# Mutating a minibinder against a PIN domain nuclease

The binder covers a surface of helices, strands and loops on a PIN domain nuclease from Nitrospirota. It has 72 residues and meets this target with two helices and a long N-terminal loop. All structures and binding outcomes here come from a model, not from measurement.

Target sequence: MSKLVVDASVAIKWYVPEVYSKESIKLLSPAFELYVPDLLFSEIGNILWKHRMKGELSREKSQTIIAAISTVLFSVATSHSLMLNALNIACKYHRTFYDSVYIALAEKQNCRFVTADLKLYNALKNGPLKKYILWVEDIPNA

Starting binder: DDDEDDDDRLRRRRAGDLNLEAVAKIAKAIKKMFEDDPDDPVAKLLLKILPLNIRRAFAFAEREEREERRRR

Computed backbone of the complex, before any changes:
């Protein structure tokens, strides 16, 4: 059973059709134990709010997506439990604190952080945090 | 030792705890979306992922039971 940390750029693709939605759905297999910081839910809320403000998503659909997120089995880490390690990572590697929360969780679980954020992936793939990042297209088949 | 509040409980304080009420609400919402648009892309994704989430939750519950029995 493989452990993976999931970010909002990947999780939103389960509910809103985007590039890599097919790839992101692989994570919803029993082969993967999914870890997230509680920060994820605020980020998903913000993404949904942006879609609502642009007229791209109805109130009813956004409420249903929020309910559906409750059906995903995650292992949730509190942000306060990650805070010190995330700050150390952010300062040492010059990453944002929020990205460093996800990296801190991946380090704690000794696994990779799956992202569909190409800018983030490119920033990490050739550096010392390379071992903690996985691109959404590279999710292994179960 | 109170923060240990059962490390399993902290990890199981997950957004993905299923209950019958949530599943029924989502199913009704999916049905309504398809009534409005038979090709609704959000409804298609929801219909695909909901059974996966349920199957995954059962598989993990089964695994936890086996691990508990092993740990004597």

Every mutation is in the binder. Each design is built on and compared with the incumbent, the best design so far, beginning with the starting binder.

## R11K and R63V

Does predicted binding rise after R11K and R63V? No, it stays flat. Loop residue 11 gives up only a faint contact with the target's Val76. In helix 2, Val63 still touches the target's Met1 but loses arginine's hydrogen bond to the target's Pro30 backbone, which appears dispensable.

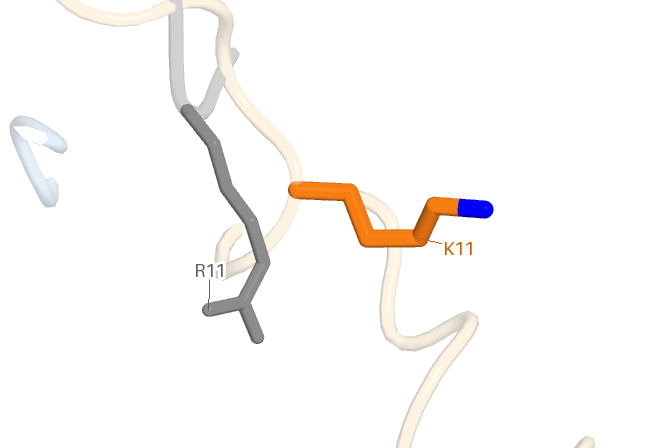
R11K with the old binder overlaid, the old side chain gray and the new orange; target residues, blue in close-ups, are too distant to appear. Here and below, any dashes link polar atoms that lie close in one sampled model; the text counts only contacts that most of the models share.

## R11E and L46P

Is predicted binding stronger or weaker with R11E and L46P? Far weaker. The model finds no reliable arrangement for the complex. Proline may break helix 2 where Leu46 meets the target's Tyr15, but the charge reversal at position 11 could also contribute.

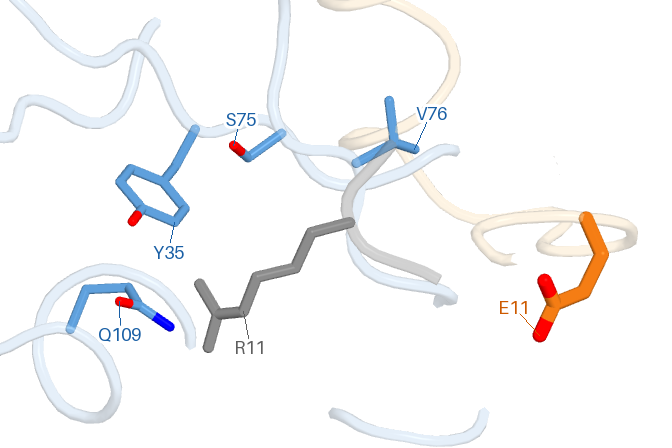
R11E overlaid on the earlier complex, near the target's Tyr35, Ser75 and Val76.

## R11F and L45I

Would R11F and L45I make a poorer predicted binder? Yes, a poorer one. Phe11 gains contacts with the target's Tyr35 and Ser75 to Ala77. In helix 2, Ile45 keeps the target's Tyr15 and Pro17 but loses Trp14 and Val16. Isoleucine, branching nearer the backbone, may fit less well, though neither mutation is tested alone.

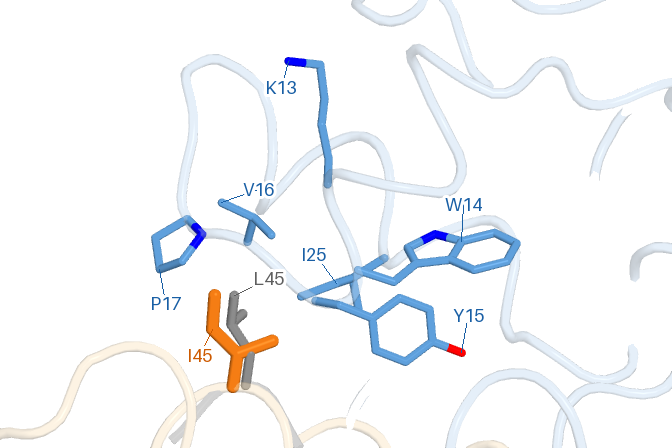
L45I beside the target's Trp14, Tyr15, Val16 and Pro17.

## L45F and A59P

Do L45F and A59P raise predicted binding? No, it falls sharply, and the binder cannot be placed with confidence. Phenylalanine may crowd the target's Trp14 to Pro17 patch, or proline may distort helix 2 opposite the target's Pro30.

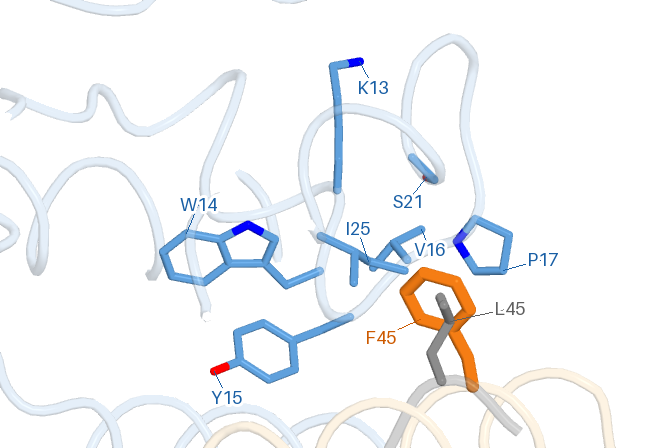
L45F beside the target's Trp14, Tyr15, Val16 and Pro17.

## F60H

Which word suits the F60H variant's predicted binding, stronger or weaker? Neither; about equal. The more polar ring in helix 2 loses the target's Glu33 but keeps Leu73, which may be enough.

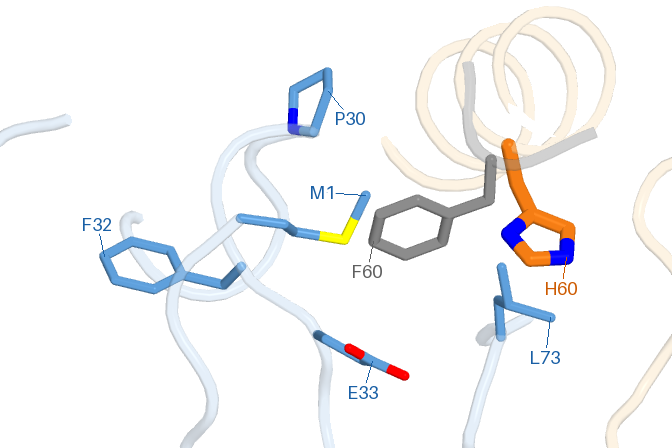
F60H near the target's Glu33 and Leu73.

## M33F

Suppose M33F is present: is the binder expected to be poorer? No, better, and this design becomes the incumbent. In helix 1, Phe33 keeps methionine's contacts with the target's Lys61 and Thr64 and adds Glu60. Its broad ring plausibly covers more of the nonpolar portions of these side chains.

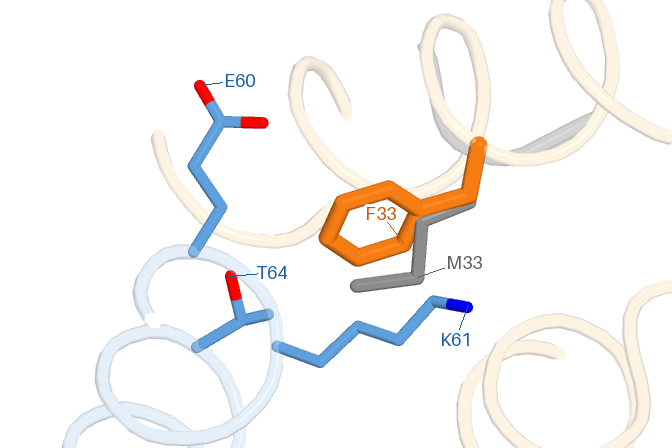
M33F against the target's Glu60, Lys61 and Thr64.

## D1S and F60H

Does modelled binding rise after D1S and F60H? No, it stays level. Residue 1 has no lasting target contact in either form. Phe60, now against the target's Met1 and Pro30, gives way to a histidine touching Leu73, again suggesting a tolerant position.

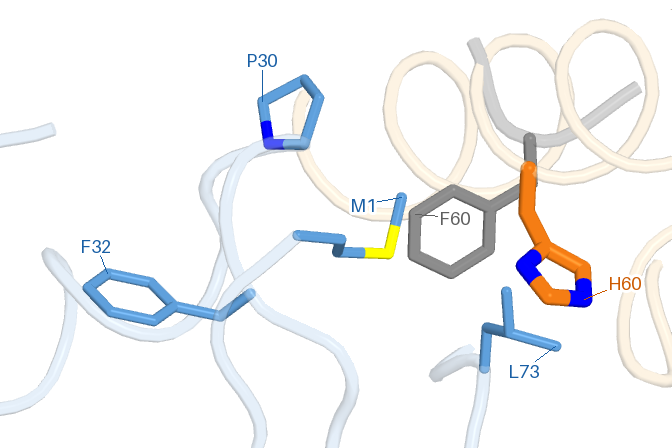
F60H among the target's Met1, Pro30 and Leu73.

## L52A

Is the L52A variant predicted to bind more strongly or more weakly? More weakly. Leu52 in helix 2 rests against the target's Leu28, which alanine hardly reaches. Losing this hydrophobic cover is the likely cost.

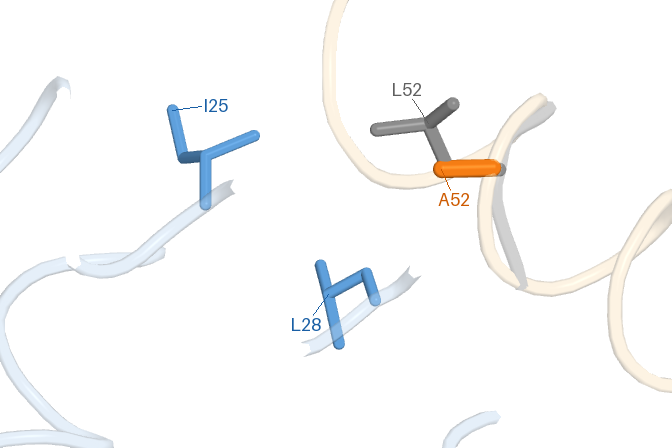
L52A near the target's Ile25 and Leu28.

## L10A and R13K

Would L10A and R13K leave a poorer binder in the model? No, one about as good as before. Yet Leu10 loses the target's Tyr35 and Ala77, and Arg13 loses Leu73 and Phe74. These loop contacts seem to contribute little.

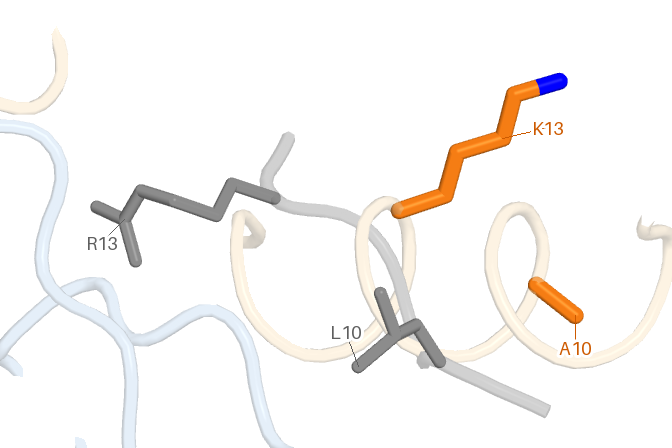
L10A and R13K with the old binder overlaid and no target residue close enough to draw.

## I26V and A59V

Does predicted binding improve after I26V and A59V? Yes, it rises, and both pass into the new incumbent. Val26 in helix 1 keeps the target's Thr64, Ala67 and Ala68, Val59 keeps Pro30, and the binder's Val23 now touches the target's Thr71. A smaller residue 26 may let the helices sit closer, or a larger residue 59 may cover more surface; their shares are unknown.

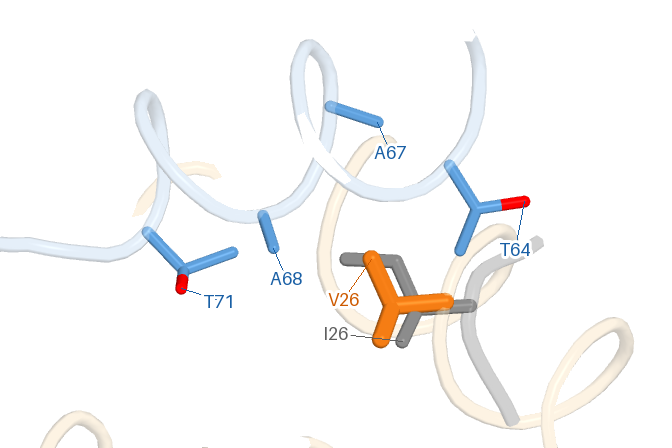
I26V facing the target's Thr64, Ala67, Ala68 and Thr71.

## P41R

Stronger or weaker: how does P41R leave computed binding? Neither; about equal. At the start of helix 2, both residues touch the target's Pro17, and the added charge finds no partner on the target.

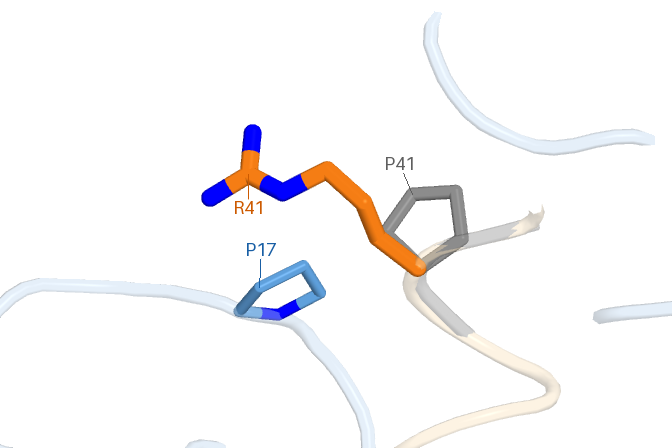
P41R beside the target's Pro17.

## N53T and R63I

Suppose N53T and R63I are added: is a poorer binder predicted? No, a better one, which becomes the incumbent. In helix 2, Thr53 keeps asparagine's hydrogen bond to the target's Thr71 and also reaches Leu28, while Ile63 stays on the target's Met1. Threonine's hydroxyl and methyl seem suited to this partly polar spot, but isoleucine may share the credit.

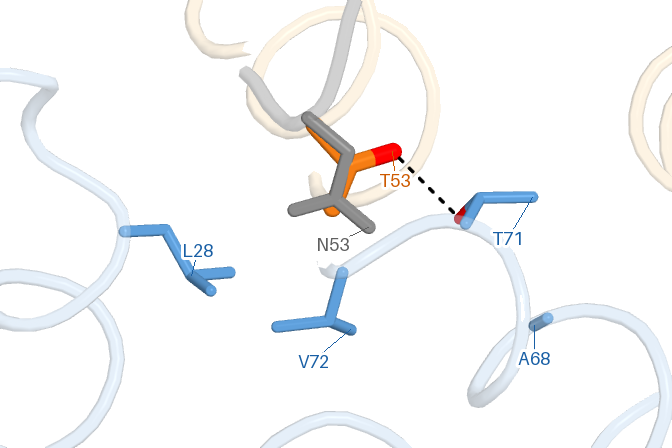
N53T among the target's Leu28, Thr71 and Val72.

## A57L

Does A57L lift predicted binding? No, it falls. In helix 2, Ala57 just brushes the target's Leu73, whereas leucine meets Thr71. Some contacts in the binder's loop disappear too. The bulk may disturb the fit, but the contacts give no clear explanation.

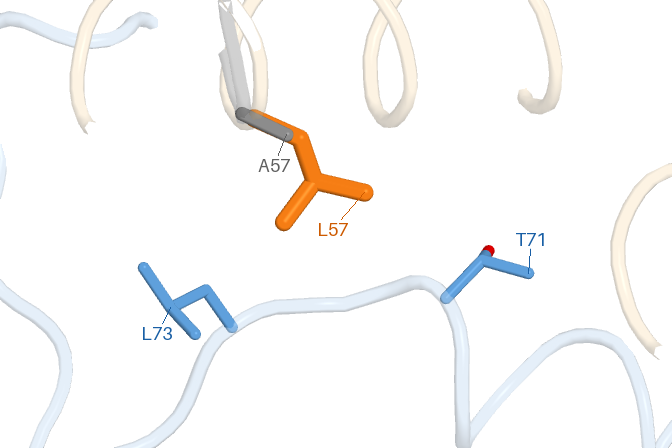
A57L near the target's Thr71 and Leu73.

## D1S and A15R

With D1S and A15R, is modelled binding stronger or weaker? Neither; about the same. Ser1 stays clear of the target, and loop residue Arg15 trades alanine's faint contact with the target's Leu73 for a salt bridge to Glu33. That bridge may be worth little, or be offset by contacts lost at the binder's Arg9 and Leu10.

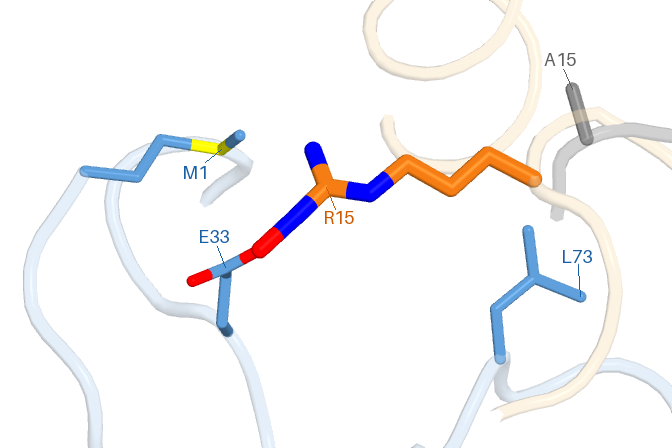
A15R near the target's Met1, Glu33 and Leu73.

## L10I and R56E

Would L10I and R56E make the binder poorer, as predicted? Yes, poorer. Ile10 keeps the target's Tyr35 and Ala77. In helix 2, Arg56 hydrogen-bonds to the backbone of the target's Phe32, Val72 and Leu73; glutamate loses all three and bonds to the backbone of Ser29 instead. Since position 10 tolerated alanine earlier, R56E is the likelier cause.

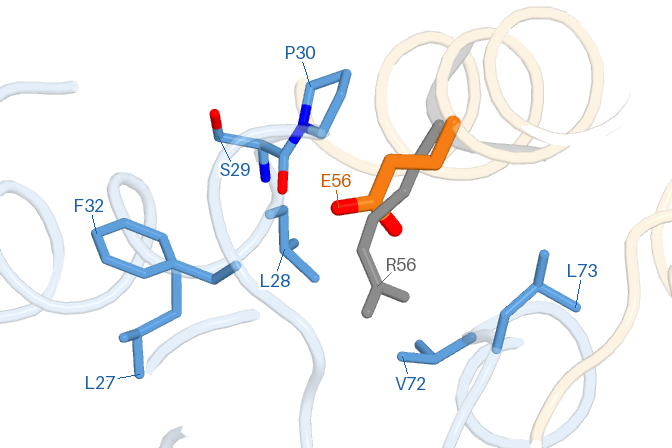
R56E near the target's Ser29, Phe32, Val72 and Leu73.

## R56W

Does computed binding rise after R56W? No, it falls steeply. Tryptophan keeps only the contact with the target's Pro30 and loses all of arginine's backbone hydrogen bonds. Like glutamate, it lacks the long reach and multiple hydrogen-bond donors that this site appears to need.

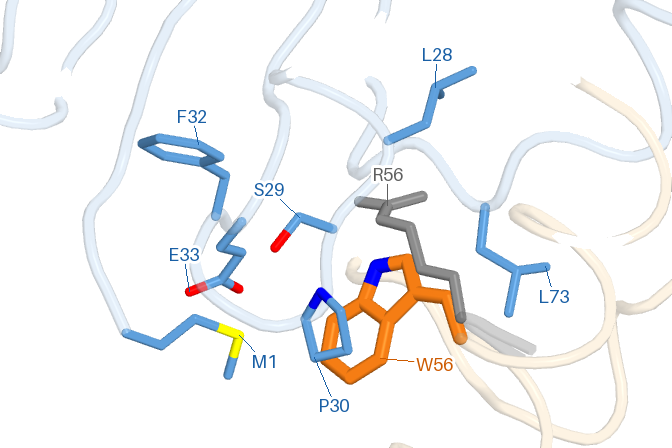
R56W near the target's Leu28, Pro30, Phe32 and Leu73.

## A15R and I49A

Do A15R and I49A make predicted binding stronger or weaker? Neither; about equal. Arg15 finds no stable target partner here. In helix 2, Ala49 keeps the target's Tyr15 but loses Trp14, Ile25 and Leu28. The binder's Leu52 now reaches the target's Ile25 and may partly compensate, but the contacts do not fully explain this tolerance.

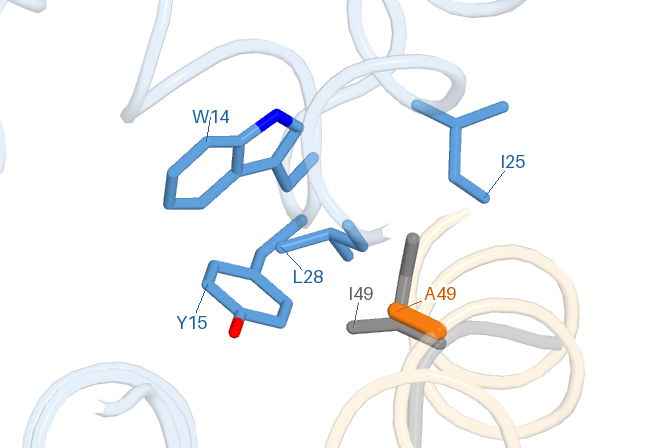
I49A facing the target's Trp14, Tyr15, Ile25 and Leu28.

## A15R and E21P

Suppose A15R and E21P are present: is the expected binding poorer? No, about as good as before. Arg15 again forms a salt bridge with the target's Glu33 without a net gain. Residue 21, early in helix 1, makes no lasting target contact either way, and proline is often tolerated near a helix's start.

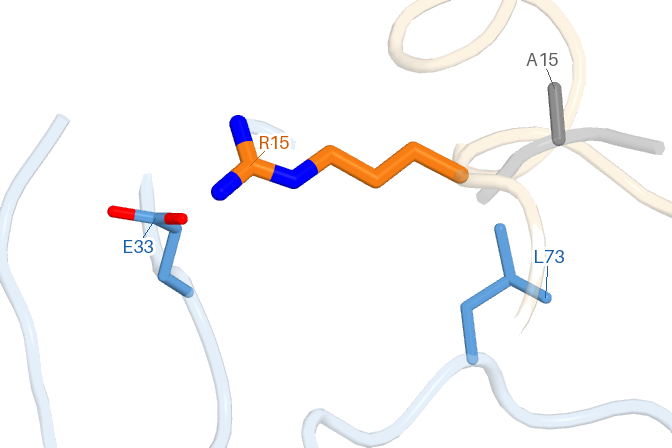
A15R near the target's Glu33 and Leu73.

## The best design

The best design is the incumbent carrying I26V, M33F, N53T, A59V and R63I. It is predicted to bind far better than the starting binder, with a confidently modelled interface.

Final binder: DDDEDDDDRLRRRRAGDLNLEAVAKVAKAIKKFFEDDPDDPVAKLLLKILPLTIRRAFVFAEIEEREERRRR

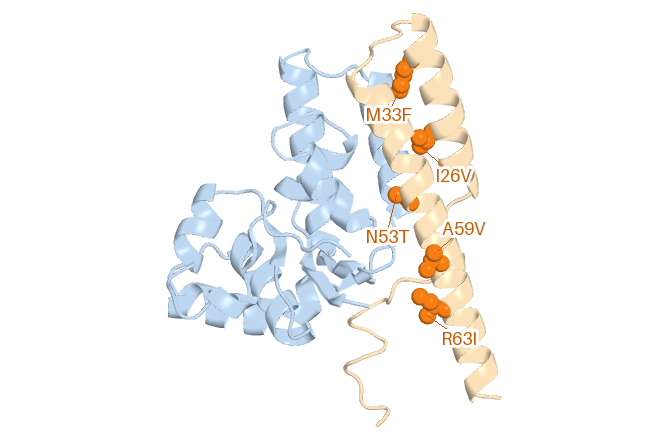
The final complex, with the target pale blue, the binder pale orange and the mutated side chains as orange spheres.

## What this target wants

The predictions favor arginine at binder position 56, donating hydrogen bonds to the target's backbone at Phe32, Val72 and Leu73. They also favor leucine at 52 over the target's Leu28, and phenylalanine at 33 against the target's Glu60, Lys61 and Thr64.

Evidence from paired mutations is less direct. It supports leucine at 45 on the target's Trp14 to Pro17 patch, valines at 26 and 59, and threonine at 53, bonded to the target's Thr71, together with isoleucine at 63.

The predictions argue against replacing Arg56 with glutamate or tryptophan, trimming Leu52 to alanine, enlarging Ala57 to leucine and, probably, putting proline within helix 2. Positions 41 and 60 and much of the N-terminal loop tolerate the substitutions tried, and an extra salt bridge to the target's Glu33 brings no predicted net gain.